Fitting an antibody Fv to blasticidin-S deaminase

One loop arginine stands out at this site on blasticidin-S deaminase from Roseobacteraceae. In the starting complex, the antibody surrounds it with a phenylalanine and several acidic side chains. Nearby lie a helix bearing alanines and arginines, and a strongly acidic loop.

Target: MTAPLRLDPTYAAAVAEARRFIAENQRGEWHTVACVVLTASGARFVGMNLDSTLPRASVCAEPVAIGMALAANPDDRVTFVAAVNRRGQVIPPCGPCRELMLDYAPSAEVAVPSDEDFAVRPMAALMPSAYKHDRRKP

Starting Fv: VH: EVQLVQSGAEVKKPGSSVKVSCKASGGTFSRYAISWVRQAPGQGLEWMGVIFPFDGDTNYAQKFQGRVTITADESTSTAYMELSSLRSEDTAVYYCARGDYAPLYFDYWGQGTLVTVSS VL: NFMLTQPHSVSESPGKTVTISCTRSSGSILINPVQWYQQRPGSAPTTVIYEHNYRASGVPDRFSGSIDSSSNSASLTISGLKTEDEADYYCQSQIIRREIWVFGGGTKLTVL

Computed backbone of the complex, before any changes:
């Protein structure tokens, strides 16, 4: 793992922002995860999860942040995604979020847990045997 | 205004235990982590462990694992640190400190509690 | 775990600028933010700098923090030194994933 000494300071700053955001806004059973998204145009968006009384209506933080980025500029490209829990720990995207990110952020780099805190991996590395869909353009 | 008020100084014999309290006011107790940090006479700061009151989870520095227990009582907004099998080297001022922003650092400190271990 | 190494002491004249270093032995200082605490004799520590370079409430702007990723180090810089700045200064960092916090050994600042 060589990322710490070569890590883009912009990625470290984005993770720090997500940590501050969830610390300020966490609310048990409602909001426990924040996700930061960076885009090719240089924009930054932070979303949080939406927990629901009906679990299947719940929304992860990743779709929220990606939706914000694409709503702001539909032609932009998501370049970095990081999710953090209310303890400030980087967490990997869940299975459904990985599928969504293959559709909407296929070329993004993703923060994932590592021994040193977190590392950065390409989206393709999280789904090496992912089903290919005709509408995905990797 | 956030305040952390600790229990008073204690004198203990080797082999006994001490339990120091830390009462928080001026905020939502369960939102923030509480750490314990000690300072032996003439020495630097030494982190001992942390509790996250919202789920009761704890983590301890390896040096104190097995001797330290950190607890929290949300109903009284009070954290506790208990150190057992005391030795003269445990003579120190013990601080509680609150973590801010995903408990990355300590934004408020208690006044400190002197624990003296002597025969 | 990792260590944070600080000089044992530094001194400088009033009105001058001093820099206190803090070097992290392993793991990236970029990923794990650095904090600085001031401790006057007989008092609890107080927070001066958090997340590398943010000043805590009430801290004068002559205090500043910075990092240097190439040397894996942080610095606390105090300009316009005053005799009231004489204190011990500690850096602190962490491994957030493992919920471990580590202090540097401390630096005694003397204002002569």

That arginine is Arg87. Antibody residues always carry a VH or VL label, unlabelled residues belong to the target, and numbering is sequential along each chain. All structures and changes in binding here are computed, with none measured in the lab.

Round 1. VH P103L replaces a CDR-H3 proline that has no lasting contact with the target. The variant is predicted to improve binding over the starting Fv and becomes the best design so far. The leucine rests against Ala23, and VH Ala102 shifts from Arg19 to that same alanine. Covering this small nonpolar patch may explain the gain, as may freeing the backbone from proline's ring.

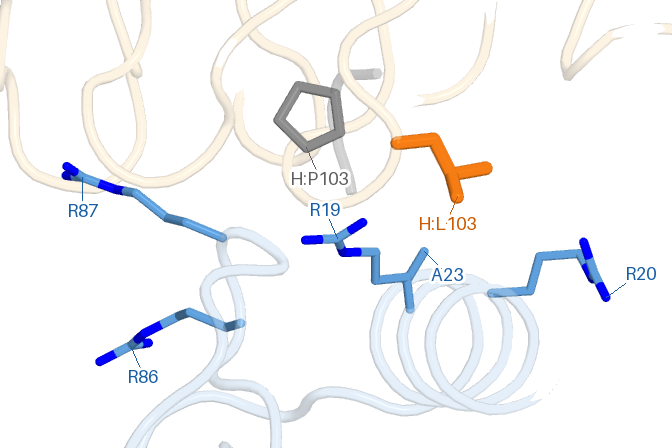
VH P103L is shown near Arg19, Ala23 and Arg87, with the old side chain gray, the new one orange and target residues blue. Here and below, any dashes link polar atoms that lie close in one sampled model; the text follows the consensus of the predictions, so the two can differ.

Round 2. VH D57L changes a CDR-H2 aspartate that forms a salt bridge with Arg87, while VH L104H changes a leucine with no regular partner on the target. The prediction is about level with the best design so far, and neither replacement is kept. Both new side chains only graze Arg87. The salt bridge may be dispensable, or the two effects may cancel.

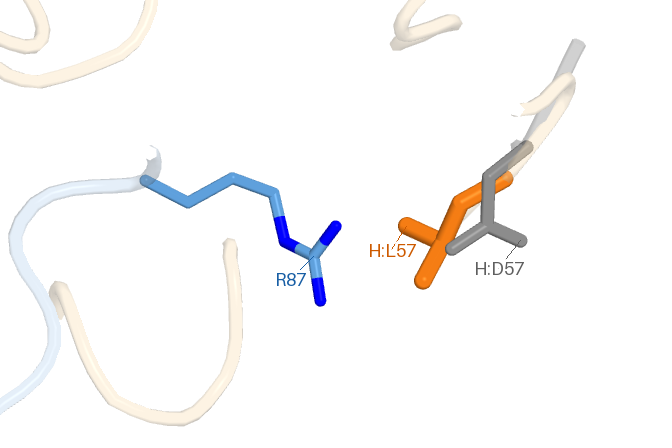
VH D57L is shown beside Arg87.

Round 3. VH A102Y puts a large aromatic ring in place of the alanine lying against Ala23. This is expected to hurt binding badly, so the alanine stays. The variant cannot be placed reliably on the target, leaving its contacts unknown. Plausibly, a spot so close to the helix has room for a methyl group but not a ring.

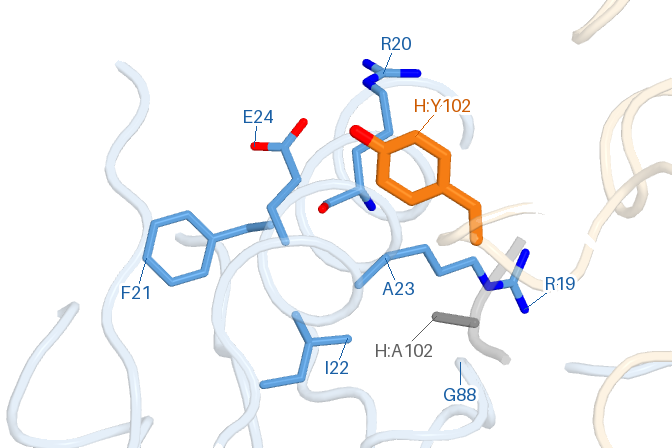
VH A102Y is laid onto the earlier design's pose, near Arg19, Arg20, Ala23 and Glu24.

Round 4. In CDR-L3, VL E99L replaces a glutamate that pairs with the charge of Arg87 and hydrogen-bonds to Gln89. Leucine comes out ahead in the prediction and is carried forward. It lies against both residues, while VH Tyr101 settles onto Arg20 and Ala23. Arginine and glutamine have hydrocarbon stems, which leucine may cover without the cost of stripping water from a charged group.

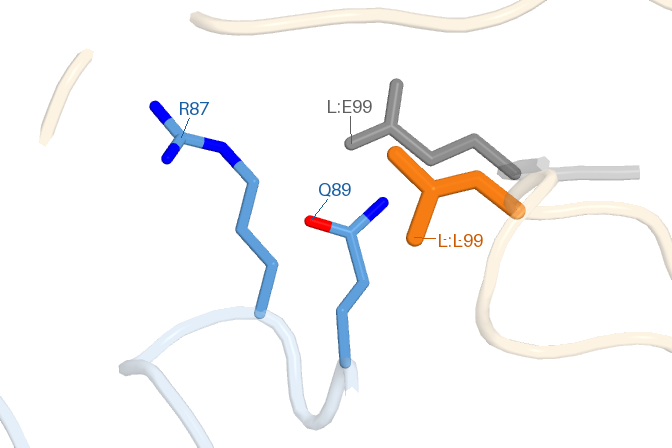
VL E99L is shown with Arg87 and Gln89.

Round 5. VL Y54W alters a CDR-L2 residue with no persistent target contact. Alongside it, VL R97Y replaces an arginine that touches Pro113 and Asp117 and bonds through its backbone to Gln89 and Asp117. The pair scores above the best design so far, and both are kept. The tyrosine preserves those contacts and adds packing against Gln89 and Ser114, while the tryptophan finds no steady partner. The broader packing is a possible cause, but neither replacement is tested alone.

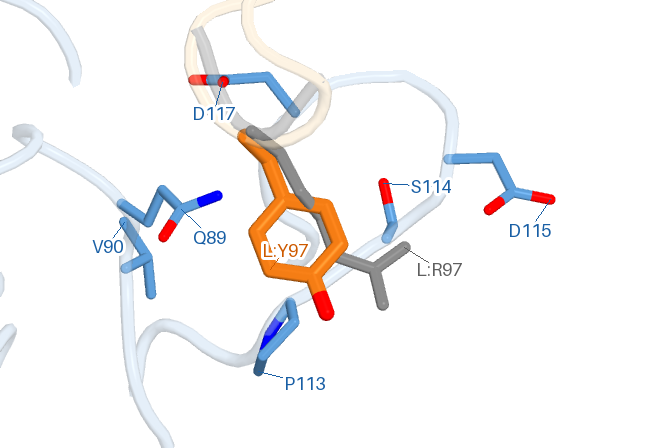
VL R97Y is shown among Gln89, Pro113, Ser114 and Asp117.

Round 6. VL Y97T exchanges that tyrosine, which spans Gln89, Pro113, Ser114 and Asp117, for a small residue with a hydroxyl group. The replacement is expected to help and is adopted. Threonine gives up Ser114 but adds hydrogen bonds to Arg19, Asp117 and the backbones of Val90 and Asp117. Polar bonds made close to the main chain seem to be worth more here than a broad ring.

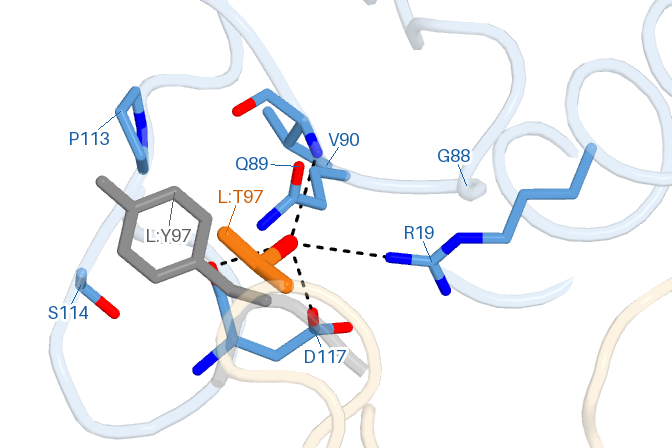
VL Y97T is shown with Arg19, Gln89, Val90 and Asp117.

Round 7. VH F52N removes the ring lying against Arg87, and VL I95R replaces an isoleucine that rests on Glu116 and Asp117. Together they fall far behind in the prediction and are dropped. No dependable model of the complex emerges. An arginine might seem suited to an acidic loop, but lost packing at either position could outweigh the attraction.

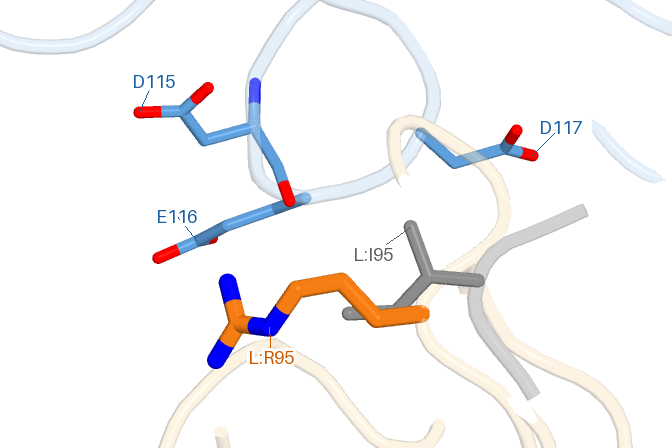
VL I95R is laid onto the earlier design's pose, beside Asp115, Glu116 and Asp117.

Round 8. VL N32R replaces the CDR-L1 asparagine that hydrogen-bonds to the backbone of Glu116. It is predicted to impair binding severely, and the asparagine remains. How this variant would sit on the target is uncertain. Arginine may simply be too long for a close approach to the backbone, despite its complementary charge.

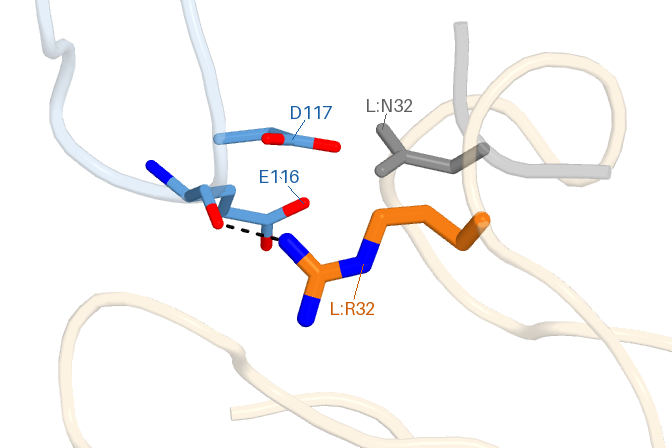
VL N32R is shown with Glu116 and Asp117.

Round 9. VL T97F takes away the hydroxyl that bonds to Arg19, Val90 and Asp117, while VL L99S shortens the leucine covering Gln89. The variant scores far below the best design so far and is set aside. Phenylalanine keeps the backbone bonds and packing but lacks the side-chain hydrogen bonds, and serine hardly reaches Gln89. Either loss, or both, could be responsible.

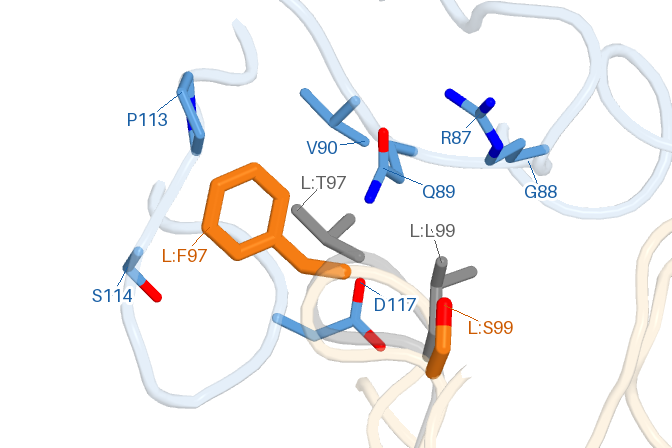
VL T97F and VL L99S are shown with Arg87, Gln89, Pro113 and Asp117.

Round 10. VL E51D trims one carbon from the CDR-L2 glutamate that forms a salt bridge with Arg20. The change is expected to hurt, so glutamate is retained. Aspartate carries the same charge but holds no consistent contact with the target, which suggests that reach matters as well as charge.

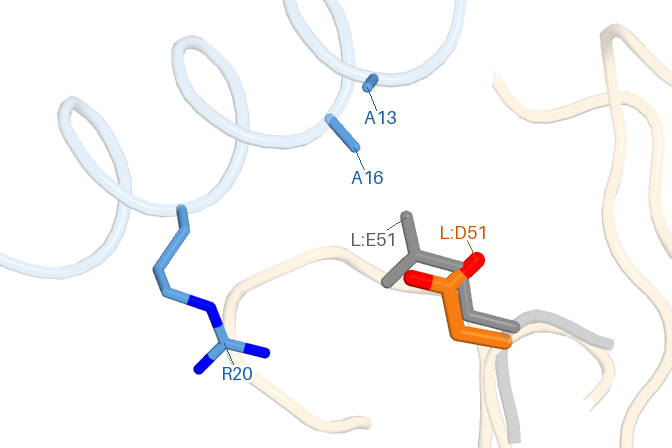
VL E51D is shown near Ala13, Ala16 and Arg20.

Round 11. VL L99V substitutes a shorter hydrophobic residue for the leucine against Gln89. Valine comes out far behind in the prediction and is not kept. It still touches Gln89, although VL Ile31 loses contact with Ala12. These modest shifts do not explain so large a drop.

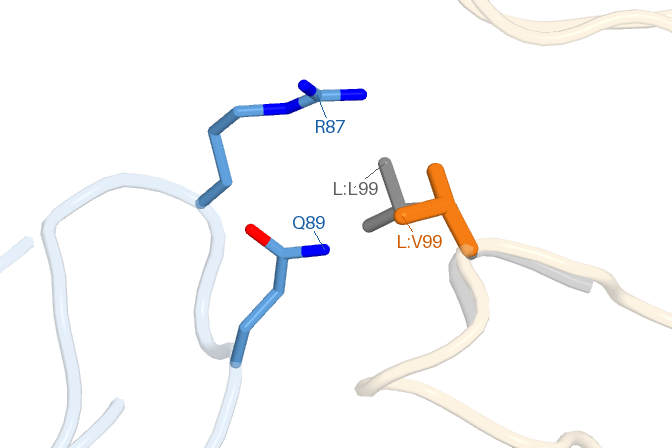
VL L99V is shown beside Arg87 and Gln89.

Round 12. VH L103V changes the leucine from round 1, which by now only brushes Arg87 and Gly88. The variant scores below the best design so far, and leucine stays. Valine makes only glancing contact with Arg87, so the contacts offer little explanation. Its branch next to the backbone might alter the shape of CDR-H3.

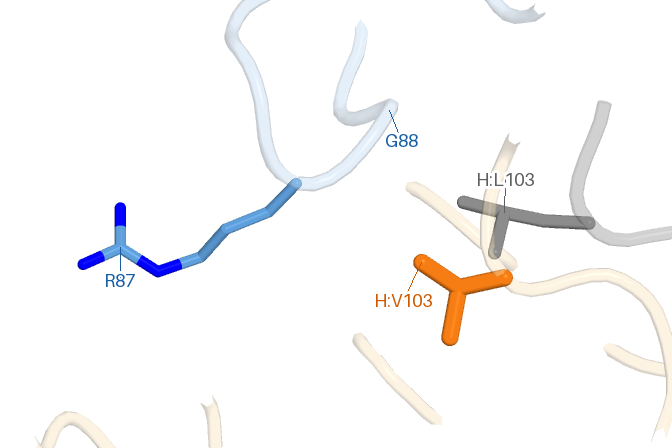
VH L103V is shown with Arg87 and Gly88.

Round 13. VH F54N replaces a ring that lies on Gln26 and Arg86, and VL T97N replaces the threonine bonded to Arg19, Val90 and Asp117. The combination is predicted to impair binding greatly and is discarded. VH Asn54 merely skims Arg86 and Arg87. VL Asn97 keeps much of the polar network but loses the bond to the Asp117 side chain and the contact with Pro113. The two effects cannot be separated.

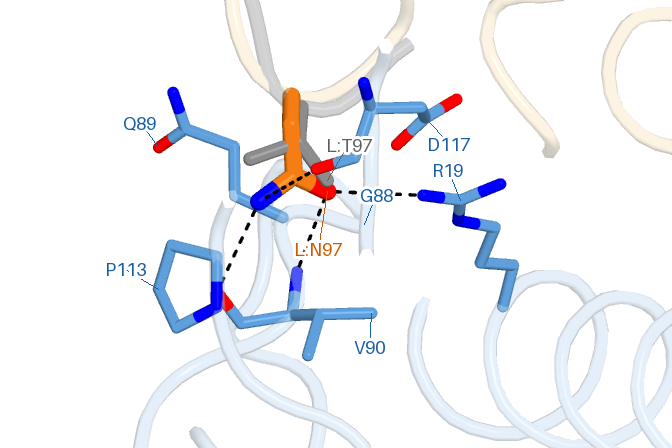
VL T97N is shown among Arg19, Gln89, Val90, Pro113 and Asp117.

Round 14. VL N32Y puts tyrosine where asparagine bonds to the Glu116 backbone. It is expected to hurt a great deal and is not adopted. The prediction yields no trustworthy arrangement of the complex. Since arginine fares similarly, excess size is a reasonable shared explanation.

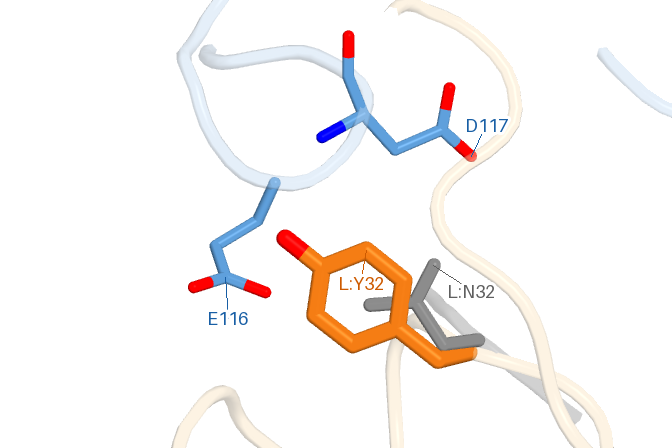
VL N32Y is shown next to Glu116 and Asp117.

Round 15. VL T97R restores the starting arginine in place of the threonine that links Arg19, Val90 and Asp117. It comes out behind in the prediction, so threonine stays. Arginine keeps the backbone bonds and touches Pro113, Ser114 and Asp117, but makes none of threonine's side-chain hydrogen bonds. This supports the inference that those bonds matter.

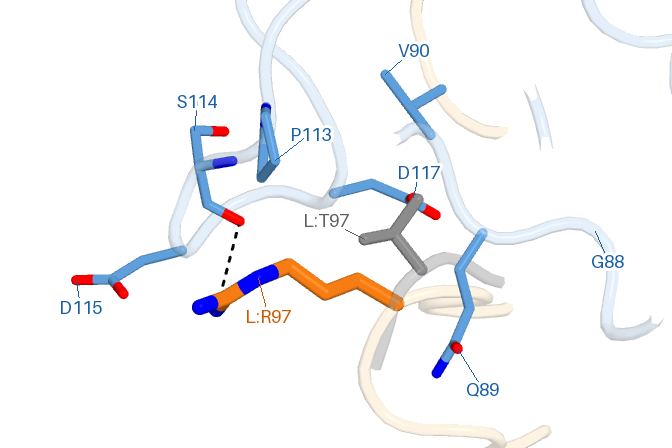
VL T97R is shown with Gln89, Pro113, Ser114 and Asp117.

The best design overall is the one from round 6, which is predicted to bind far better than the start. It carries VH P103L together with VL Y54W, VL R97T and VL E99L.

Final Fv: VH: EVQLVQSGAEVKKPGSSVKVSCKASGGTFSRYAISWVRQAPGQGLEWMGVIFPFDGDTNYAQKFQGRVTITADESTSTAYMELSSLRSEDTAVYYCARGDYALLYFDYWGQGTLVTVSS VL: NFMLTQPHSVSESPGKTVTISCTRSSGSILINPVQWYQQRPGSAPTTVIYEHNWRASGVPDRFSGSIDSSSNSASLTISGLKTEDEADYYCQSQIITRLIWVFGGGTKLTVL

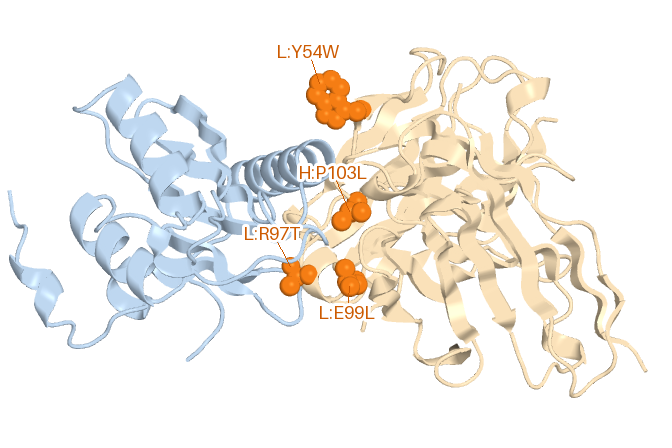
The whole final complex is shown with the target pale blue, the Fv pale orange and the side chains that differ from the start as orange spheres.

Against this target, the predictions favor a CDR-L3 that ties the helix and loops together. Threonine at VL 97 bonds to Arg19, Val90 and Asp117, and leucine at VL 99 covers Gln89, doing better than glutamate or valine. They also favor a compact asparagine at VL 32 for the Glu116 backbone and a glutamate at VL 51 long enough to reach Arg20. In CDR-H3, they prefer a small residue at VH 102 and leucine at VH 103.

Packing by VH Phe52 on Arg87, VH Phe54 on Arg86 and VL Ile95 on the acidic loop looks worth preserving, though that evidence comes only from paired replacements. The predictions argue against bulky residues at VH 102 or VL 32, shorter ones at VL 51 or VL 99, and adding arginine simply because the nearby target loop is acidic.